Design review of a minibinder against a Burkholderiaceae antitoxin

An arginine on a glycine-flanked loop marks this site on the target, an antitoxin from Burkholderiaceae. Nearby lie a helix bearing a lysine and a tryptophan, and an aromatic C-terminal tail. Every structure here was computed, and every verdict on binding is a prediction drawn from a modelled interface, not a measurement.

Target sequence: MATIAFHPSGVAHPRQAEFAILEQLLATRVRSGADLAELASARVDVGVIDRLSERGLKSDELAFIIPRRTLSHRRQAHERLSPEESDKAIRLARIVAQASATFGDPDKAMAWLRSGLQRFGGRTSLDMASTEHGARLVEEALTQIDEGYFA

Starting binder sequence: EEEKYEEVKRLLEKYKDKYPEMVKSFADYLLAFQDAIDPGYRERILRFMEEESKKFPEEEREAMLRMTRILAR

Here is the predicted structure of the unmutated complex.
């Protein structure tokens, strides 16, 4: 039996859904990892913080990207995130997009991201995402879930 | 705890070819949450599985809920 695209239901393939969510969060086109590296160098607009918050992330979950006072200053001065802040924002946005696509439901994605897991020593995936290595482990876990239990 | 996990694994293998979409859905949740330790996670997972079961025909739904109840014991 040939695989049929999700045309009749209007549901894109999981990878396309992930990229669509990522593009919405970052407010820019994303076709490759090279686009993400370029965006970090060109610095992300502070609006990414608002868009992550609209997805249900709380202020204490976003604080590792940029301190609250610094964010207020950036908004007042009409400045973009620094390159380091941009990298952190992109990293979290990737994880949120990947989780949303993997679970197909925003409530389930957030519930997983906030669950303390033994595989992370009891830490949540959102907490792990505050570091580069932790975020990589979260991305690997989501990929394993997407590949399936019997893979 | 290991006994009920093994019982569910046997049921997943039994249903794998017959109900592939239901098995994938259940097994993905198991893989995602099996090592969760936060308070209330069990109740949250059970609620998600009950809601997800409504997407399936009655026979698959009953099989899915049976496995969910085994995990809840």
């Amino acid at each position: 039996m040939a695989t049929i695209a999700f045309h009749p239901s209007g549901v894109a393939h999981p990878r396309q859904a992930e990229f669509a969510i990522l593009e919405q969060l970052l407010a820019t086109r994303v076709r490759s990892g090279a686009d993400l590296a370029e965006l970090a160098s060109a610095r992300v607009d502070v609006g990414v913080i608002d868009r992550l918050s609209e997805r249900g992330l709380k202020s204490d979950e976003l604080a590792f990207i940029i301190p609250r006072r610094t964010l207020s200053h950036r908004r007042q001065a009409h400045e973009r995130l620094s390159p380091e802040e941009s990298d952190k924002a992109i990293r979290l946005a990737r994880i949120v997009a990947q989780a949303s696509a993997t679970f197909g439901d925003p409530d389930k994605a957030m519930a997983w991201l906030r669950s303390g897991l033994q595989r992370f020593g009891g830490r949540t995936s959102l907490d792990m995402a505050s570091t580069e290595h932790g975020a990589r482990l979260v991305e690997e876990a989501l990929t394993q879930i997407d590949e399936g239990y019997f893979a | 705890e290991e006994e009920k996990y093994e019982e569910v694994k046997r049921l997943l293998e039994k249903y794998k070819d017959k109900y592939p979409e239901m098995v994938k859905s259940f097994a993905d949740y198991l893989l995602a949450f099996q090592d969760a330790i936060d308070p209330g996670y069990r109740e949250r997972i059970l609620r998600f599985m009950e809601e997800e079961s409504k997407k399936f025909p009655e026979e698959e739904r009953e099989a899915m809920l049976r496995m969910t109840r085994i995990l809840a014991r």

The binder had 73 residues, so residues numbered above 100 are always the target's. Its first helix met the tail at Tyr149 and Phe150, and its second ran past Ile145 to place Asp35 against Arg119. A loop then followed the target's Gly116, and the third helix faced Lys108 and Ala111.

The first design combined Leu30 to Phe, Tyr41 to Phe and Glu52 to Asp, and the way I saw it, this was a loss for predicted binding. Phe30 reached Phe150, and Phe41 settled against Ala111, Trp112 and Ser115, where neither original residue had held a steady contact. Asp52 kept the salt bridge to Lys108. These contacts did not explain the decline, and the starting design stayed ahead.

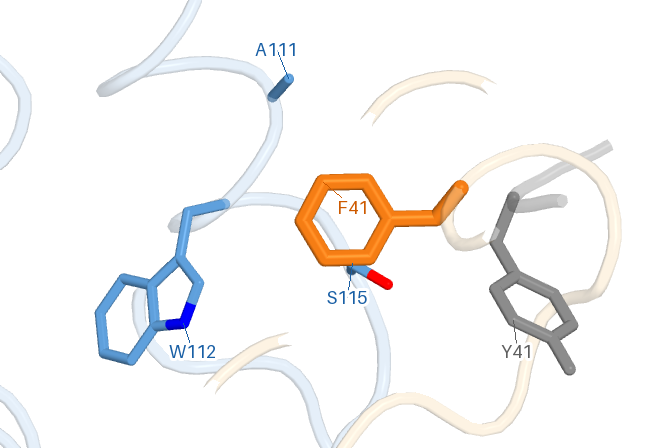
The binder's Tyr41 to Phe beside Ala111, Trp112 and Ser115, with the old side chain gray, the new one orange and target residues blue. The close-ups each come from a single predicted structure, whose polar contacts are dashed; some don't hold up in repeat predictions, and the text doesn't count them.

Predicted affinity for the variant with Lys24 to Glu, Asp35 to Glu and Glu52 to Arg went down sharply. The model could not place it reliably. Lys24 had only grazed Asp146, but Asp35 had paired with Arg119 and hydrogen bonded to the backbone of Gln118 and Arg119, a fit that a longer acid might spoil. Glu52 had paired with Lys108, so there was more than one suspect.

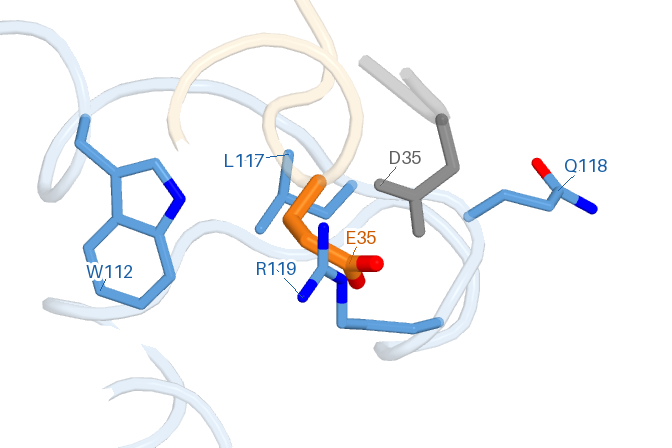
Asp35 to Glu, overlaid on the earlier pose, near the target's Trp112, Leu117, Gln118 and Arg119.

When Glu52 to Arg was introduced alone, the modelled complex was far weaker. Again no dependable binding mode emerged. The mutation replaced the acidic partner of Lys108 with another positive charge, and I inferred that attraction had turned into repulsion. This change was enough by itself to account for the previous result.

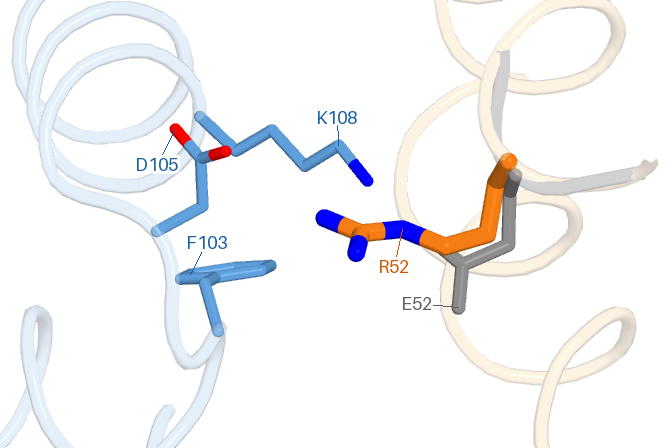
Glu52 to Arg, overlaid on the earlier pose, near the target's Phe103, Asp105 and Lys108.

My read on Ile37 to Thr, Phe48 to Trp and Glu52 to Asp was a probable gain in predicted affinity. Thr37 kept the backbone pairing with Gly116, added a hydrogen bond to that residue's backbone, and lay against Leu117 and Gln118 instead of Gly122. A small hydroxyl side chain plausibly suited this exposed loop. Trp48 covered Lys108 and Ala111 as Phe had, Asp52 held the salt bridge, and Gln34 gained a backbone hydrogen bond to Gln118. The credit could not be divided, and all three mutations were carried forward.

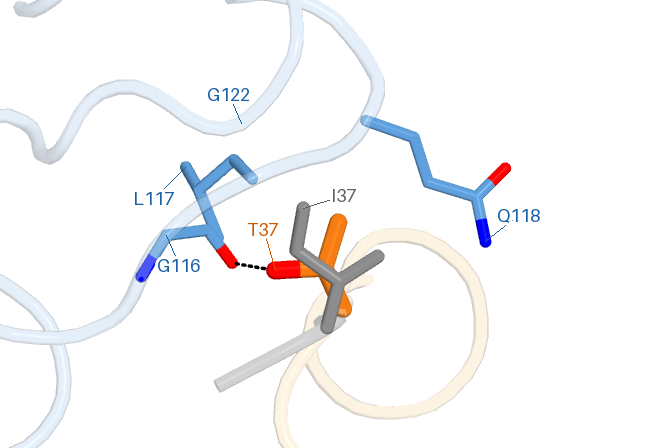
Ile37 to Thr beside the target's Gly116, Leu117, Gln118 and Gly122.

As I saw it, adding Gln34 to Tyr, Tyr41 to Leu and Asp52 to Glu was a large loss for predicted binding. The variant's position on the target was uncertain. In the best design so far, Gln34 bonded to Gln118 and Tyr41 now rested on Ala111, Trp112 and Ser115, a surface leucine might cover less well. Glu52 had already paired with Lys108 at the start, making it the least likely cause.

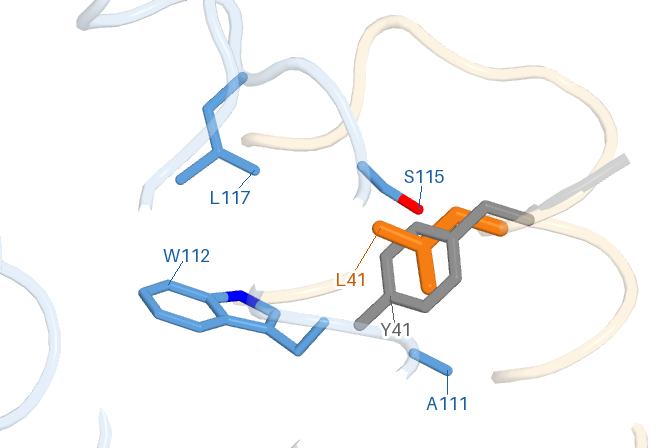
Tyr41 to Leu near the target's Ala111, Trp112, Ser115 and Leu117.

With Glu13 to Gln, Leu31 to Tyr and Ala36 to Trp, predicted affinity fell steeply. No convincing complex was modelled. Glu13 had leaned on Phe150, Leu31 had made a hydrophobic contact with Ile145, and Ala36 had skimmed the loop from Ser115 to Gln118. Either large ring could have crowded the interface.

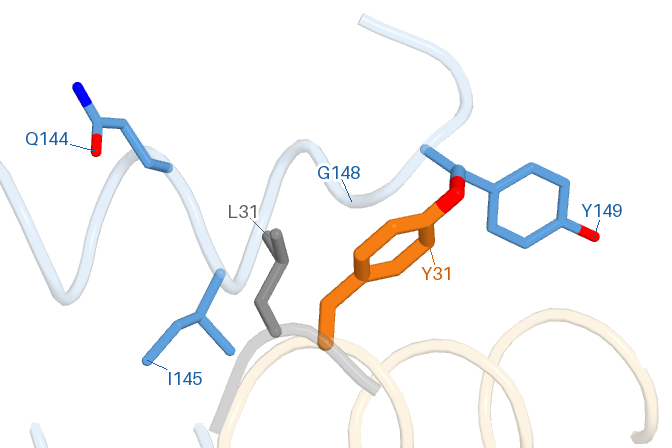
Leu31 to Tyr among the target's Gln144, Ile145, Gly148 and Tyr149.

When Glu13 to Met, Lys24 to Gln and Tyr41 to Glu were introduced, the predicted complex was much weaker. It had no trustworthy arrangement to inspect. The mutations altered the contact with Phe150, replaced the lysine bonded to the Asp146 backbone, and put a charge where a ring had met Ala111 and Trp112. That last change seemed a poor match for a largely nonpolar patch, though it was not tested alone.

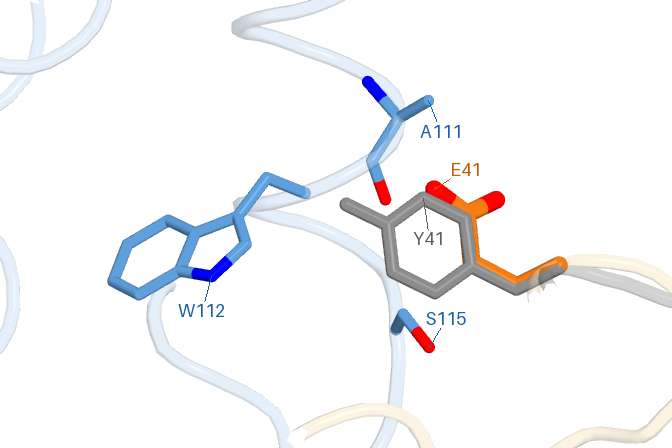
Tyr41 to Glu, overlaid on the earlier pose, beside the target's Ala111, Trp112 and Ser115.

I read Leu12 to Trp, Ala27 to Trp and Asp35 to Asn as a probable large drop in predicted affinity. The model did not settle on a placement. Leu12 had touched Phe150 and Ala27 had brushed Tyr149, so both tryptophans added bulk near the tail. Asparagine kept the size of Asp35 but lacked the charge for a salt bridge with Arg119.

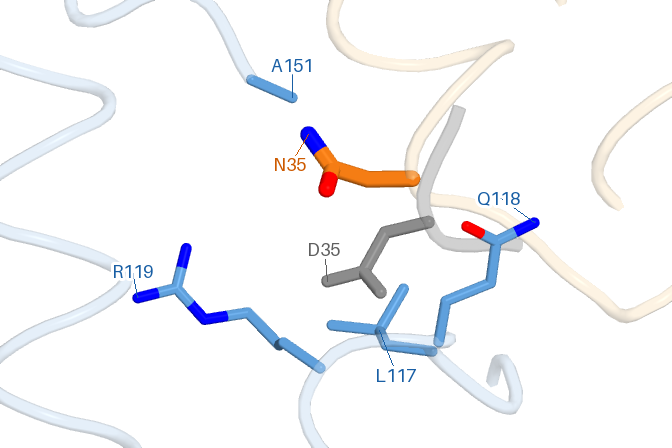
Asp35 to Asn with the target's Leu117, Gln118, Arg119 and Ala151.

To my eye, Leu31 to Tyr, Asp35 to Thr and Ala36 to Ser amounted to a heavy loss for predicted binding. The docking was too uncertain to yield contacts. Serine was a modest change at the edge of the target's loop. The likelier costs were the bulkier residue beside Ile145 and a neutral, branched threonine in place of the acid that had engaged Arg119.

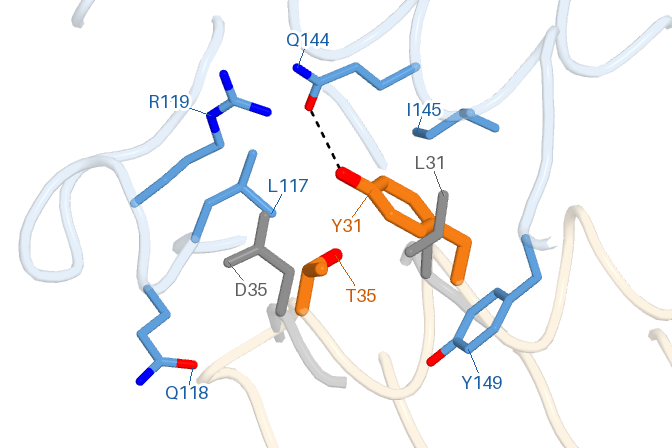
Leu31 to Tyr and Asp35 to Thr near the target's Leu117, Gln118, Arg119, Gln144, Ile145 and Tyr149.

Predicted affinity for the variant with Ala27 to Trp, Ala36 to Trp and Thr37 to Tyr went far down. Trp27 lay on Tyr149 and Phe150, Trp36 made a backbone hydrogen bond to Gln118, and Tyr37 kept the backbone pairing with Gly116 but not threonine's extra bond. The binder shifted, losing the bonds from Lys24 to Asp146 and from Gln34 to Gln118, and the contact of Asp35 with Leu117. The rings apparently found contacts at the expense of the overall fit.

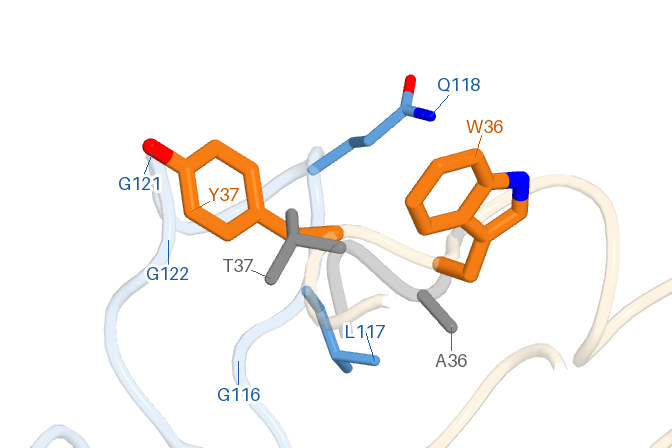
Thr37 to Tyr and Ala36 to Trp along the target's Gly116, Leu117, Gln118, Gly121 and Gly122.

When Lys9 to Glu, Tyr29 to Phe and Asp35 to Asn were introduced, the computed complex was far weaker. No reliable geometry was found. Each mutation disturbed a polar contact: Lys9 had hydrogen bonded to Tyr149, Tyr29 to Lys108, and Asp35 had paired with Arg119. Phenylalanine lacked the hydroxyl and asparagine the charge, but their effects could not be separated.

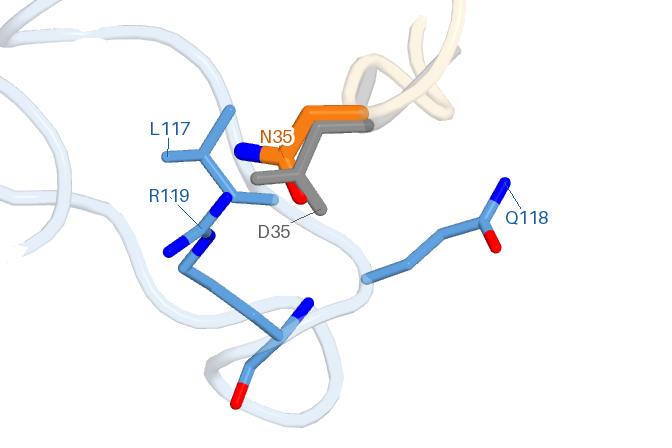
Asp35 to Asn, overlaid on the earlier pose, beside the target's Leu117, Gln118 and Arg119.

My read on Ala27 to Gly was a probable large gain in predicted affinity. Glycine, like alanine, hardly met Tyr149, and the changes appeared around it. Leu12 now reached Tyr149, while Lys24 bonded to the Ile145 backbone and rested on Gly148. Glycine usually destabilizes a helix, but here removing the methyl group seemed to let the target's tail nestle closer. This became the best design so far.

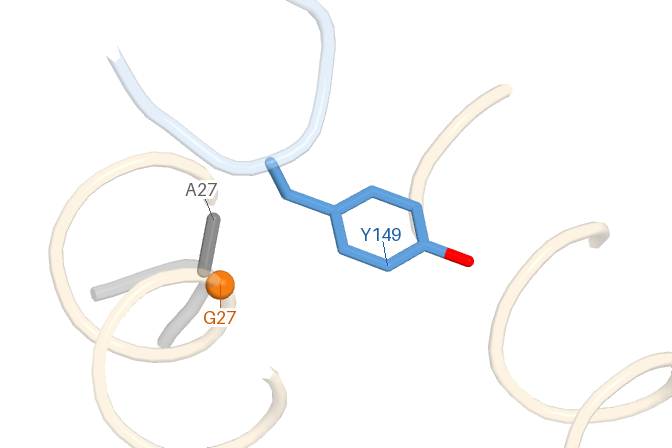
Ala27 to Gly opposite the target's Tyr149.

The way I saw it, Lys24 to Asn, Gly27 to Tyr and Arg44 to Leu were a loss for predicted binding. Asn24 traded the backbone bonds at Ile145 and Asp146 for one at Tyr149 and contact with Phe150. Tyr27 pressed on Gly148 and Tyr149, and Leu44 stayed peripheral. Glu13 and Lys16 picked up Tyr149, but Lys9 lost it, and Leu12 and Glu13 lost Phe150. Filling the space at position 27 may have pushed the tail into a less favorable arrangement.

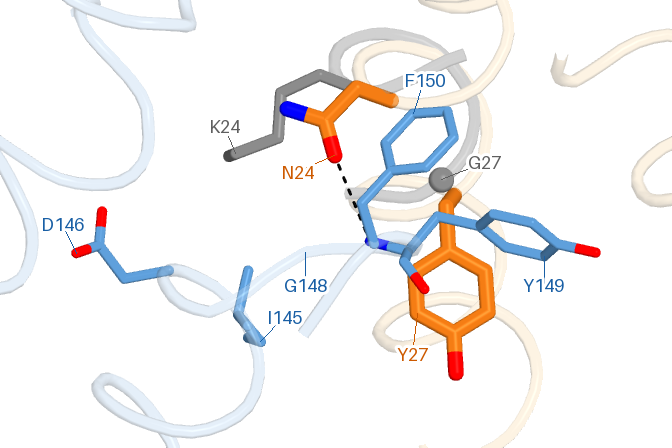
Lys24 to Asn and Gly27 to Tyr near the target's Ile145, Asp146, Gly148, Tyr149 and Phe150.

For Ser25 to Leu, Asp28 to Gln and Tyr41 to Phe, predicted affinity went up. Gln28 kept the contact with Ile145 and hydrogen bonded to the backbone of Ile145 and Asp146, while Lys24 gave up its bond to Ile145. An amide can donate to carbonyls at a helix end, which aspartate cannot, so this was a plausible but unisolated cause. Phe41 retained tyrosine's contacts, and Leu25, like serine, had no steady partner. All three were kept.

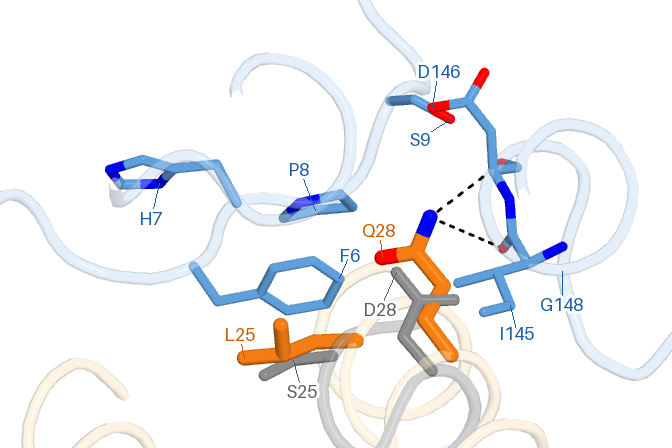
Asp28 to Gln and Ser25 to Leu with the target's Phe6, His7, Pro8, Ser9, Ile145, Asp146 and Gly148.

When Leu31 to Tyr, Asp38 to Ala and Arg42 to Phe were introduced, the modelled complex was much weaker. Leu31 had fitted among Ile145, Gly148 and Tyr149. Tyr31 kept Ile145 but turned to Gln144 and Arg119, and the binder moved. Ala32 gained contacts, while Leu12 lost Tyr149 and both Glu13 and Lys16 lost Phe150. Positions 38 and 42 had been marginal and now made no steady contact, so I suspected the tyrosine.

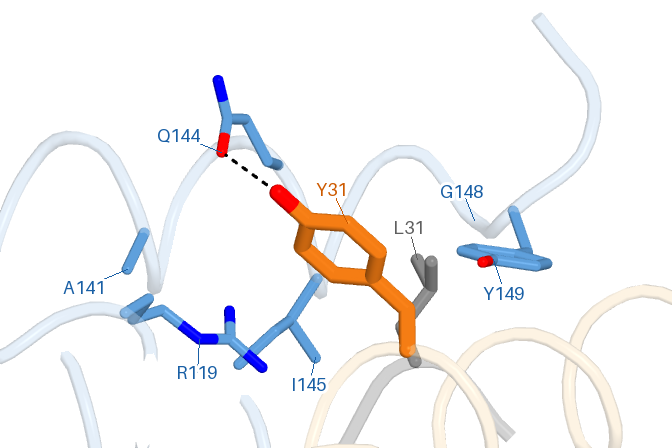
Leu31 to Tyr among the target's Arg119, Ala141, Gln144, Ile145, Gly148 and Tyr149.

I read Leu31 to Phe, Asp35 to Ile and Lys55 to Tyr as a probable large loss in predicted affinity. None of the new residues held a steady contact, whereas Leu31 and Asp35 had both been central. Isoleucine offered neither charge nor side-chain hydrogen bonding to the Arg119 loop. The binder was displaced, and Lys16 lost Phe150, Lys24 lost Gly148 and Gln28 lost its bond to Ile145.

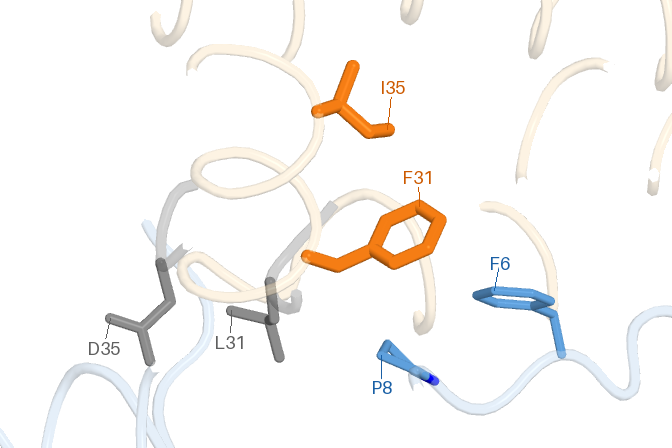
Asp35 to Ile and Leu31 to Phe, with the old binder overlaid on the new pose and the target's Phe6 and Pro8 drawn.

The best design overall carried Ser25 to Leu, Ala27 to Gly, Asp28 to Gln, Ile37 to Thr, Tyr41 to Phe, Phe48 to Trp and Glu52 to Asp. It was predicted to bind far better than the start, with a confidently modelled interface.

Final binder sequence: EEEKYEEVKRLLEKYKDKYPEMVKLFGQYLLAFQDATDPGFRERILRWMEEDSKKFPEEEREAMLRMTRILAR

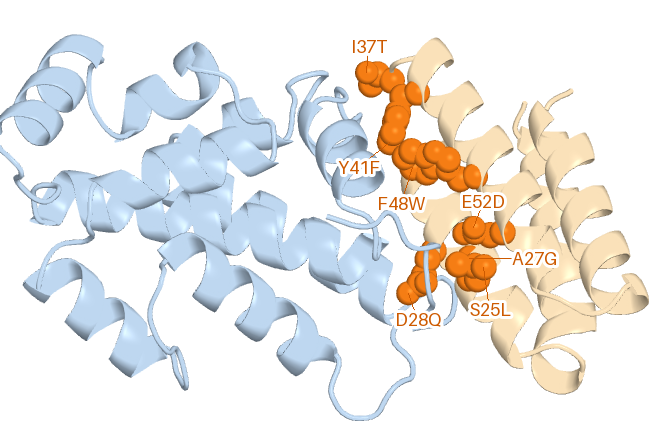
The whole final complex, with the target pale blue, the binder pale orange and side chains that differ from the start as orange spheres.

The predictions favored two acids on the binder: Asp35 for Arg119 and its loop backbone, and an acid at 52 for Lys108. Along the tail they favored glycine at 27 and leucine at 31, with Lys24 and Gln28 donating hydrogen bonds to the backbone around Ile145 and Asp146, and the first helix covering Tyr149 and Phe150. Elsewhere they favored threonine at 37 against Gly116, and aromatic rings at 41 and 48 over the helix bearing Lys108, Ala111 and Trp112.

They disfavored arginine at 52, any tested replacement of Asp35, aromatic rings at 27, 31 or 36, and leucine or glutamate at 41. Only Ala27 to Gly and Glu52 to Arg were tested alone, so those preferences were the firmest, and the rest were inferred from mutations made together.